# Tuning a nanobody against Bacillus subtilis SkfH

The target is the thioredoxin-like protein SkfH from Bacillus subtilis: MKDEQMLTEWPSHLPWLNQSQNDFTFPSDTYLLLYFWSMSCPNCHQLTDKVLQDIKDMNVKVIGVHVPYIEEEKSMEVVLTYALDRGLAIPIVLDQNYEIVTTCHVQGIPSFCLLSQYGQIITKTMGDVGWDKMLKKIAGL

The starting nanobody, numbered sequentially along its chain, is: QLQLVESGGGLVQAGGSMRLSCAASRNIANFIMGWHRQAPGKQRELVAKIRDTTTHYADSVKGRFTISRDNTKNTVYLQMNSLKVEDTAVYYCAALDFEELQLYWGQGTQVTVSS

This is the structural model for those sequences.
């Protein structure tokens, strides 16, 4: 499996929260951080707050990638209601068919994938320890 | 596009009352409307939400706060009674639109409760 995997074309059919489906473009002057999480993942609940706090002043765009853990989590009403209840204001894409997860070769959640402005995977990390490693990587950019 | 503008915040003594308003730029009858708050150094948390006439409140405000809506004015209210210093935060209005699959946020209004 090559580290040069590219996400060159964003799936246009996936639903989005806090961003229009048709308005997504890769950042022109910064990096893109994909945060893979699930509403049913207990570790994700605590880690999300830390991630959002840690990167608020960093030069990186964050997109949450919601990975459904069970079929009920594919419901738009369920995910939208959860996002409302948690106050999630970042852009979130709903990876209903596991397309982004598969392209990025994510093996578990929570996971983090740092992309260049051209969609190349720069680094991937997993879990709480993975967040600490990713944060150091972003700080050194 | 939906714009939400909060108003009514300010300084109030503990034990006092305050009413927040959230004016929406268009019809909100079919939306879930909510109020969230964010205290310094904390994450945004749900305070109350309303769908039609069904309401939900965070445990920390239940019995003290009341969410209501006036669809003829495209406005949502949060009546806050028996205010505590712990209620100090920026309060945000939120709207969930199931037809457009969008969650909208206002700019926030500061509420400061002094002891």
């Amino acid at each position: 499996m090559k580290d040069e995997q590219m996400l060159t074309e964003w799936p246009s059919h996936l639903p989005w929260l806090n961003q229009s489906q048709n308005d997504f473009t890769f950042p022109s002057d910064t990096y893109l951080l994909l945060y893979f999480w699930s509403m049913s993942c207990p570790n994700c609940h605590q880690l999300t707050d830390k991630v959002l706090q840690d990167i608020k002043d960093m030069n990186v765009k964050v997109i949450g990638v919601h990975v459904p853990y069970i079929e009920e989590e594919k419901s738009m009403e369920v995910v939208l209601t959860y996002a409302l209840d948690r106050g999630l204001a970042i852009p979130i894409v709903l990876d209903q068919n596991y397309e982004i997860v598969t392209t990025c070769h994510v093996q578990g959640i929570p996971s983090f994938c740092l992309l260049s402005q051209y969609g190349q995977i720069i680094t991937k990390t997993m879990g709480d320890v993975g967040w600490d490693k990713m944060l150091k990587k972003i700080a050194g950019l | 596009q939906l714009q939400l503008v909060e108003s009514g915040g300010g300084l109030v003594q503990a034990g006092g009352s305050m009413r927040l308003s959230c004016a929406a730029s268009r019809n909100i009858a079919n939306f879930i409307m909510g109020w969230h708050r964010q205290a310094p150094g904390k994450q945004r948390e749900l305070v109350a939400k309303i769908r039609d006439t069904t309401t939900h409140y965070a445990d920390s405000v239940k019995g003290r706060f009341t969410i209501s809506r006036d669809n003829t004015k495209n406005t949502v209210y949060l009546q806050m009674n028996s205010l505590k210093v712990e209620d100090t935060a920026v309060y945000y209005c939120a709207a969930l639109d199931f037809e457009e699959l969008q969650l909208y946020w206002g700019q926030g209004t500061q509420v400061t409760v002094s002891s």

All structures and binding changes here come from a model's assessment of each predicted interface, not from measurements.

## CDR3 and its neighbors on the target helix

Round 1 mutates the binder's phenylalanine 98 to alanine, and predicted affinity is lower. In the starting design, this CDR3 ring rests against Glu77 and Leu80 on a target helix, whereas alanine holds no lasting contact. Binder Ile32 also loses target Leu84. New interactions elsewhere, including a salt bridge from binder Arg51 to target Glu77, apparently cannot replace the lost packing.

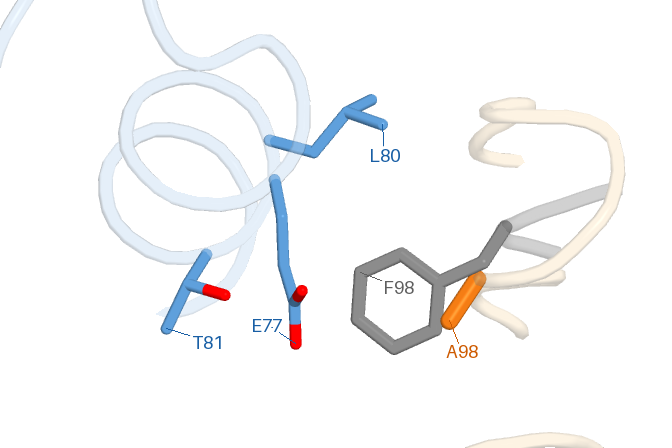
Phenylalanine 98 to alanine beside target Glu77, Leu80 and Thr81, with the old side chain gray, the new one orange and target residues blue. Throughout, dashed lines are the polar contacts of just the one model drawn; the text counts only contacts that most of the models share.

Round 2 changes leucine 96 to methionine, which ranks far worse. This CDR3 leucine meets target Leu80 and Leu84, a hydrophobic pair one helical turn apart. Methionine is also hydrophobic, but the model cannot place the variant reliably. Its longer, more flexible side chain may fit the space poorly.

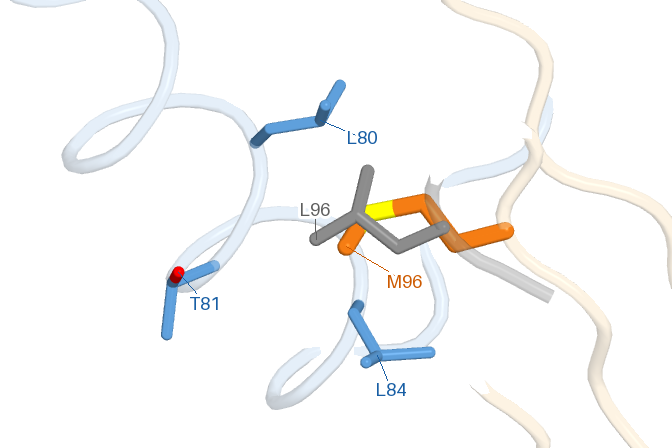
Leucine 96 to methionine, with target Leu80, Thr81 and Leu84.

Round 3 combines isoleucine 32 to tyrosine, lysine 49 to tyrosine, alanine 94 to tryptophan and leucine 96 to threonine, and the set is computed to be highly unfavorable. Beforehand, the binder's Ile32 (CDR1) and Leu96 press against target Leu84, its Ala94 grazes that residue, and its Lys49 (CDR2) forms a salt bridge with target Asp85. No trustworthy pose remains. Crowding and the lost charge are plausible causes, but no single mutation can be blamed.

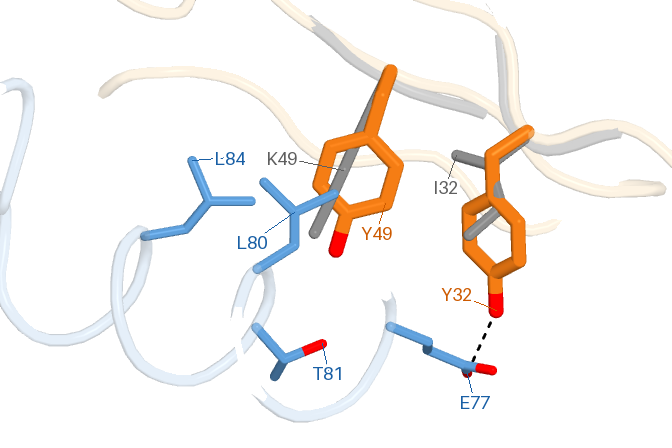
Lysine 49 to tyrosine and isoleucine 32 to tyrosine near target Glu77, Leu80, Thr81 and Leu84, with the old binder overlaid on the new pose.

Round 4 brings lysine 49 to asparagine, leucine 96 to phenylalanine, glutamine 102 to leucine and leucine 103 to threonine. Predicted affinity is much lower, and the docking is uncertain. Binder Gln102 only brushes target Trp16 and Asn18, but the other mutations remove the charge facing target Asp85 and replace the leucines covering target Leu80, Ala83 and Leu84. The starting design remains the current lead.

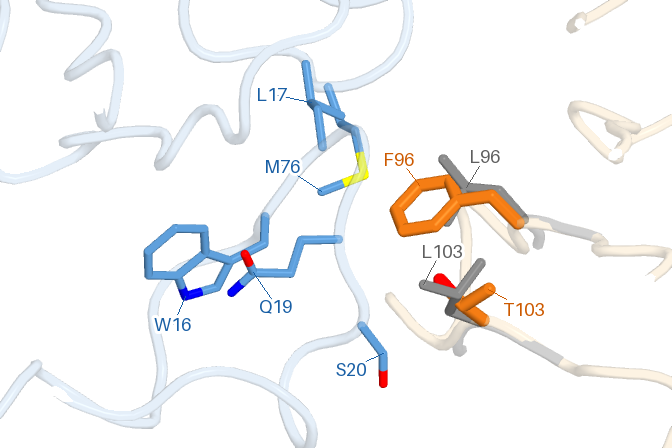
Leucine 96 to phenylalanine and leucine 103 to threonine near target Trp16, Leu17, Gln19, Ser20 and Met76, with the old binder overlaid on the new pose.

## CDR3 along the target's Asn18 loop

In round 5, leucine 103 to isoleucine is predicted to boost binding. This CDR3 residue still sits against target Ala83 and Leu84, and its backbone now hydrogen bonds to target Asn18. Binder Leu101 gives up target Leu80 but gains a backbone-to-backbone hydrogen bond with that same asparagine, which binder Gln102 also leans on. Farther away, framework Gln43 gains a hydrogen bond to target Asp49. Isoleucine branches close to the backbone and favors extended conformations, so it may align CDR3 with the target loop. This variant becomes the current lead.

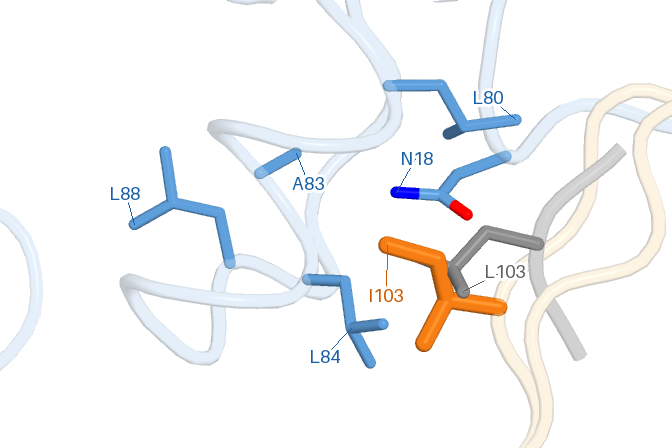
Leucine 103 to isoleucine amid target Asn18, Leu80, Ala83, Leu84 and Leu88.

Round 6 takes leucine 101 to glutamine and ranks about the same. Leucine lies against target Trp16 and Met76. Glutamine keeps the Met76 contact and the backbone link to target Asn18, while hydrogen bonding to the Trp16 backbone. Exchanging some packing for a polar bond looks like an even trade, and the mutation is not kept.

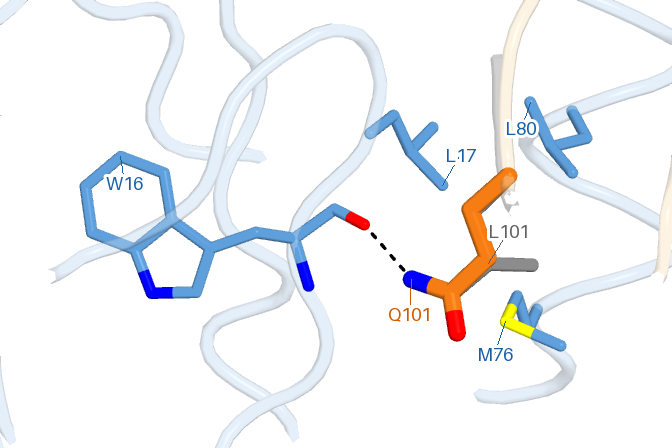
Leucine 101 to glutamine, with target Trp16, Leu17, Met76 and Leu80.

Round 7, glutamine 102 to tryptophan, leaves predicted affinity essentially unchanged. The large ring retains contact with target Asn18 and extends to Gln19, while binder Leu101 regains target Leu80. Covering more of this polar loop seems to earn nothing, so the current lead stands.

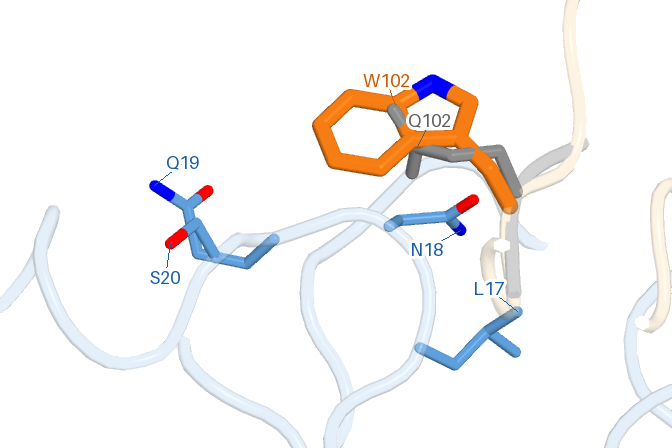
Glutamine 102 to tryptophan alongside target Leu17, Asn18, Gln19 and Ser20.

Round 8 shortens glutamine 102 to asparagine, which is computed to be favorable. Where glutamine rests on target Asn18, the shorter amide only skims target Asn18 and Leu80. The contacts do not explain the gain. Asn102 joins Ile103 in the current lead.

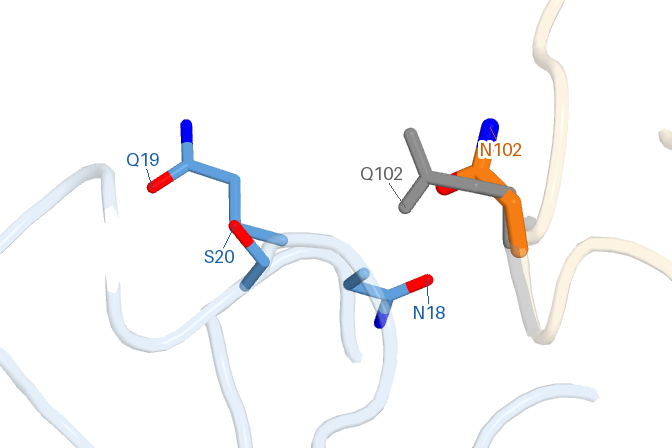
Glutamine 102 to asparagine alongside target Asn18, Gln19 and Ser20.

Round 9 repeats leucine 101 to glutamine on this background, and the computed effect is again neutral. Both residues contact target Leu17 and Met76 and pair with the backbone of target Asn18. Glutamine adds its hydrogen bond to the target's Trp16 backbone, perhaps only repaying the cost of taking an amide out of water. The current lead keeps leucine.

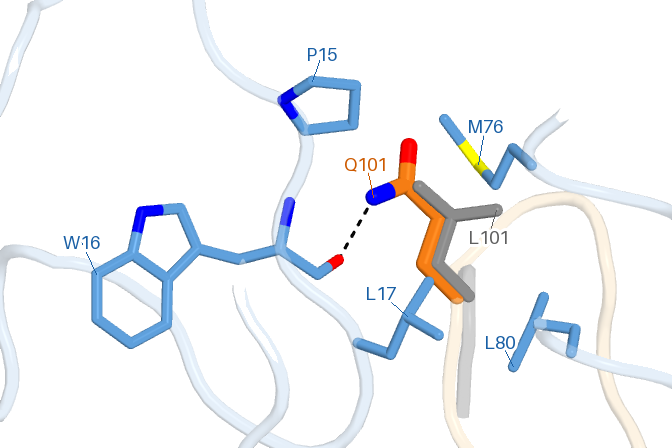
Leucine 101 to glutamine, with target Pro15, Trp16, Leu17, Met76 and Leu80.

## Around the target's Met76 and Leu80

Round 10 swaps phenylalanine 98 to leucine and is predicted to diminish binding sharply. Leucine still reaches target Glu77 and Leu80, and binder Gly41 and Gln43 even pick up contacts with target Gln53. The contacts alone do not account for so large a drop, though a broad, flat ring may cover the helix better than a branched side chain.

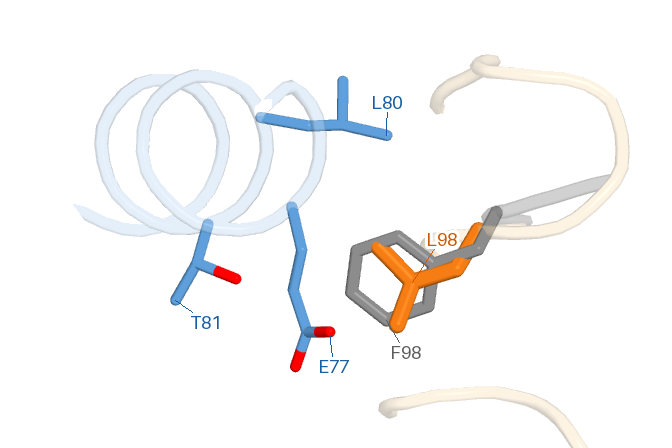
Phenylalanine 98 to leucine beside target Glu77, Leu80 and Thr81.

With leucine 96 to tryptophan, round 11 ranks far worse. The leucine's fit against target Leu80 and Leu84 gives way to a complex the model cannot settle on. Together with the methionine result, this suggests that position 96 has little room to spare.

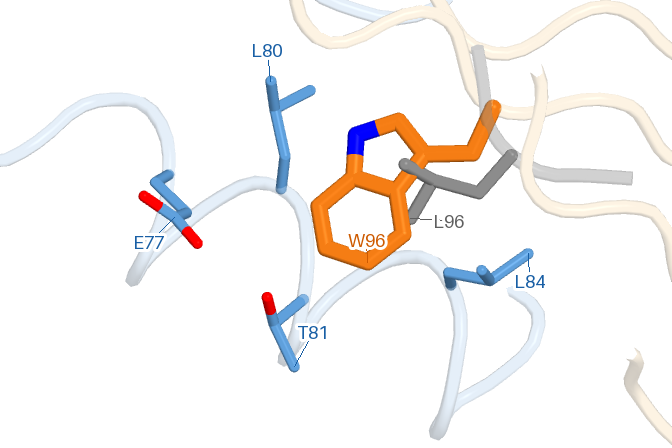
Leucine 96 to tryptophan, with target Glu77, Leu80, Thr81 and Leu84.

Round 12 combines methionine 33 to valine, leucine 96 to alanine, aspartate 97 to serine and leucine 101 to glutamine. Predicted affinity is higher, and all four pass into the current lead. Despite its size, binder Ala96 still contacts target Leu80 and Leu84. Binder Gln101 trades packing against target Leu17 for the hydrogen bond to the Trp16 backbone, and binder Phe98 now reaches target Met76. Both before and after, position 33 in CDR1 makes no persistent contact and position 97 only grazes target Leu80. A smaller residue at 96 may let CDR3 settle more comfortably, but the gain belongs to the set.

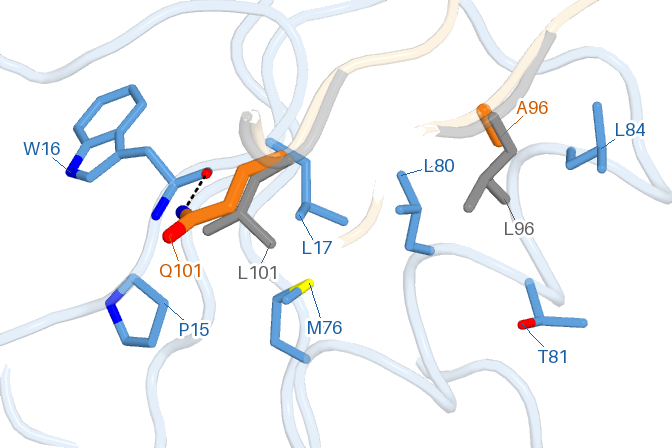
Leucine 101 to glutamine and leucine 96 to alanine, with target Pro15, Trp16, Leu17, Met76, Leu80, Thr81 and Leu84.

Round 13 returns glutamine 101 to leucine, with no real change in predicted binding. Contact with target Leu17 replaces the hydrogen bond to the Trp16 backbone, and binder Phe98 lets go of target Met76. This suggests that the previous gain comes from somewhere among binder positions 33, 96 and 97. Gln101 stays in the current lead.

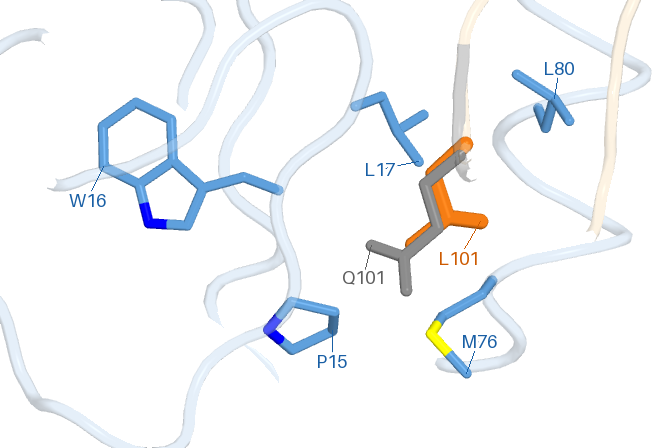
Glutamine 101 to leucine near target Pro15, Trp16, Leu17, Met76 and Leu80.

Round 14 changes glutamine 101 to arginine and ranks level with the current lead, which is retained. Arginine drops the hydrogen bond to target Trp16 but preserves the contact with target Met76 and the backbone pairing with Asn18. Leucine, glutamine and arginine all share those features, which probably explains why such different chemistries are interchangeable here.

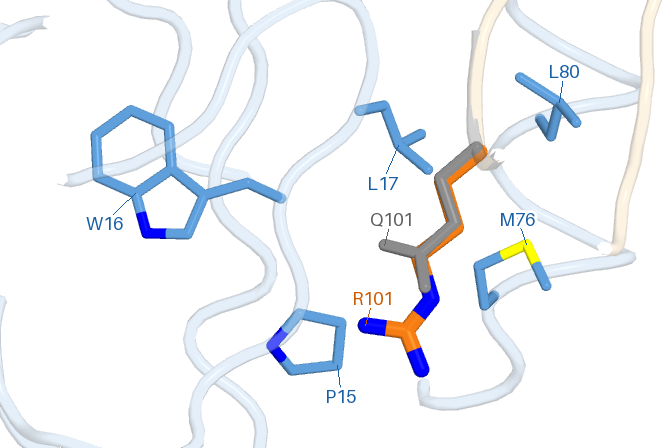
Glutamine 101 to arginine near target Pro15, Trp16, Leu17, Met76 and Leu80.

## The end of the helix at target Ala83 and Leu84

In round 15, isoleucine 103 to methionine is computed to be unfavorable. The backbone hydrogen bond to target Asn18 survives, as does contact with target Ala83 and Leu84, but Leu80 is lost. Framework His36 also shifts its packing from target Leu84 to Asp85. A flexible, unbranched chain seems to fill this hydrophobic spot less well.

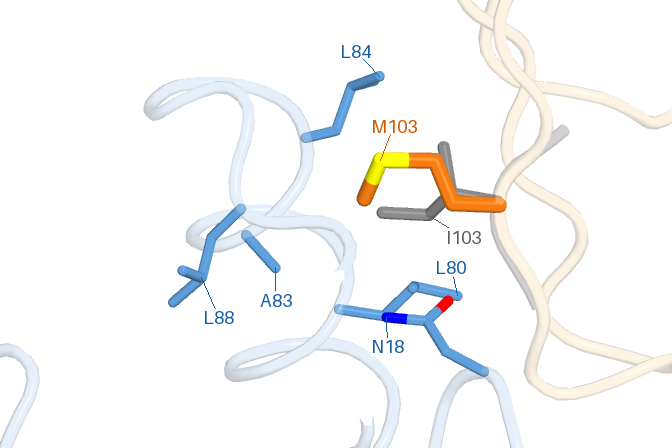
Isoleucine 103 to methionine amid target Asn18, Leu80, Ala83, Leu84 and Leu88.

Round 16 enlarges isoleucine 103 to tyrosine, and predicted affinity is far lower. Tyrosine keeps the isoleucine's partners, adds packing against target Asn18, Leu88 and Ala89, and hydrogen bonds to the target backbone at Ala83, Leu88 and Ala89. Those richer contacts do not explain the result. Accommodating a bulky ring with a polar tip may cost more than it returns, and the current lead keeps Ile103.

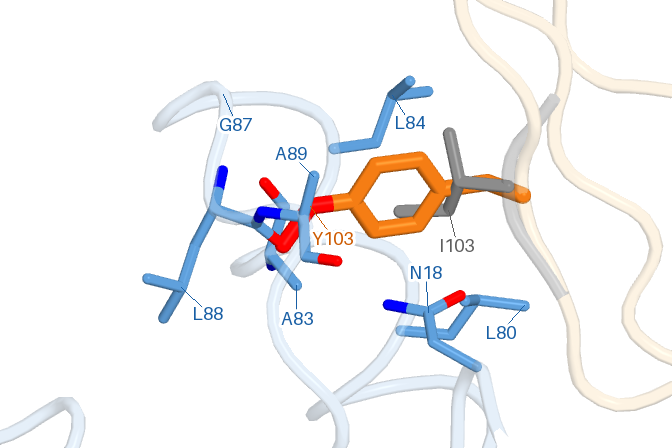
Isoleucine 103 to tyrosine amid target Asn18, Leu80, Ala83, Leu84, Gly87, Leu88 and Ala89.

## CDR1 and CDR3 across the helix and loop

Round 17 introduces isoleucine 32 to lysine, alanine 96 to isoleucine, serine 97 to leucine and phenylalanine 98 to glutamine. Together they are predicted to diminish binding greatly. In the current lead, these positions face target Met76, Glu77, Leu80 and Leu84, while the variant has no dependable placement. A charge beside target Leu84, extra bulk at 96 and 97, and the missing ring could each contribute.

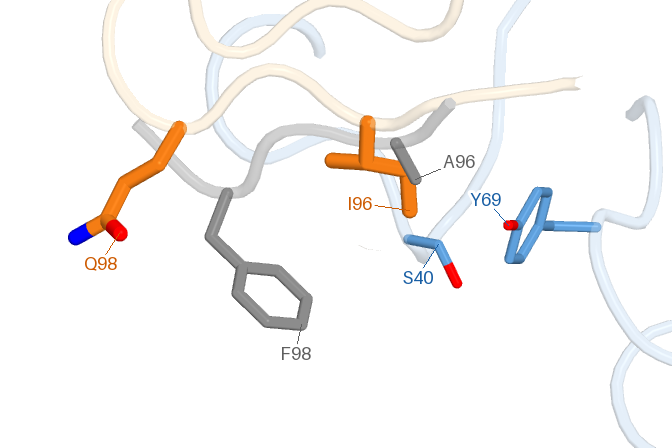
Alanine 96 to isoleucine and phenylalanine 98 to glutamine near target Ser40 and Tyr69, with the old binder overlaid on the new pose.

Round 18, asparagine 102 to tryptophan, ranks much worse. The asparagine sits against target Asn18, whereas the tryptophan variant yields no credible complex. Tryptophan is neutral in round 7, but there it replaces glutamine and lacks the round 12 mutations. Tolerance for bulk here may therefore depend on the surrounding binder residues.

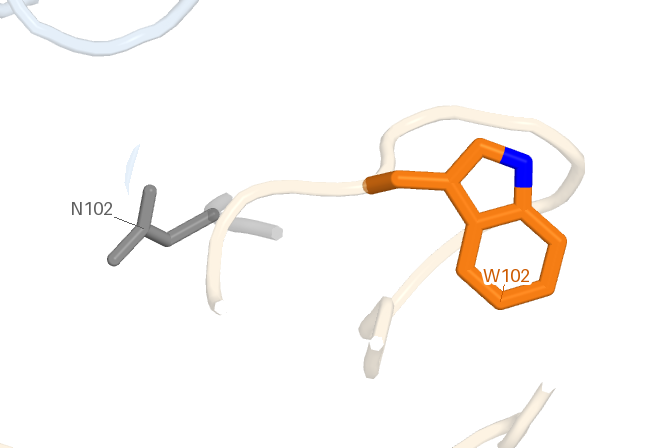
Asparagine 102 to tryptophan, with the old binder overlaid on the new pose and no target residue near enough to draw.

Round 19 mutates phenylalanine 98 to histidine, and predicted affinity is lower. Histidine holds on to target Met76 and Glu77 but loses Leu80, as does binder Ile103. The smaller, more polar ring is probably a poorer partner for that target leucine, and the mutation is not kept.

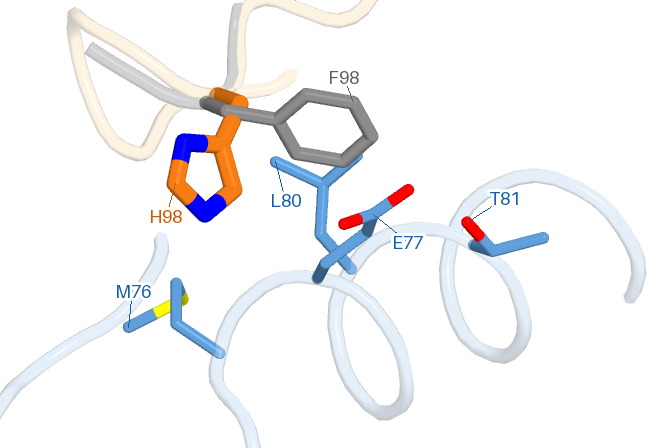
Phenylalanine 98 to histidine beside target Met76, Glu77, Leu80 and Thr81.

## The interface as a whole

The best design overall is the round 12 variant, which carries Val33, Ala96, Ser97, Gln101, Asn102 and Ile103. It ranks far better than the start, and its interface is predicted with confidence.

Its sequence is: QLQLVESGGGLVQAGGSMRLSCAASRNIANFIVGWHRQAPGKQRELVAKIRDTTTHYADSVKGRFTISRDNTKNTVYLQMNSLKVEDTAVYYCAAASFEEQNIYWGQGTQVTVSS

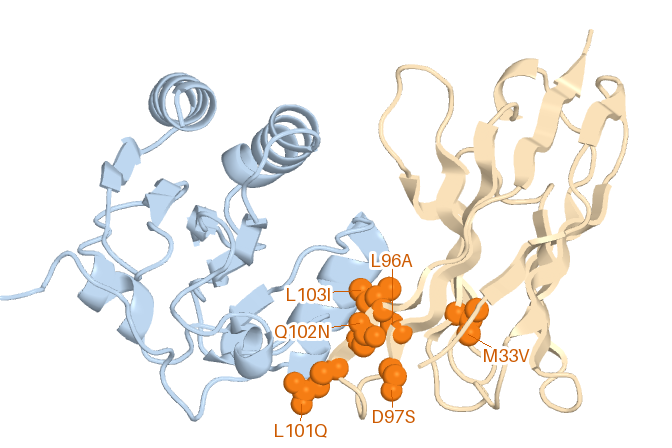
The final complex, with the target pale blue, the binder pale orange and side chains that differ from the start as orange spheres.

The predictions favor a binder that lays well-fitted hydrophobic side chains along the target helix from Met76 to Leu84. At binder position 98 they prefer phenylalanine to alanine, histidine and especially leucine. At 103 they prefer isoleucine to leucine, methionine and especially tyrosine. Position 96 accepts leucine or, in the best combination, alanine, while methionine and tryptophan are ones to avoid.

Along the target's Asn18 loop, the favored designs make backbone hydrogen bonds from binder positions 101 and 103. The side chain at 101 can be leucine, glutamine or arginine, each of which reaches target Met76. Asparagine ranks best at 102, where tryptophan is a risk.

Around this core, binder Ile32 and His36 meet target Leu84, binder Leu46 and the positively charged Lys49 meet target Asp85, and binder Gln43 and Trp105 touch target Asp49 and Gly87 respectively. None is mutated on its own, so keeping them is the cautious choice. Avoid adding bulk merely to touch more of SkfH, since the predictions appear to reward close fit over extra contact.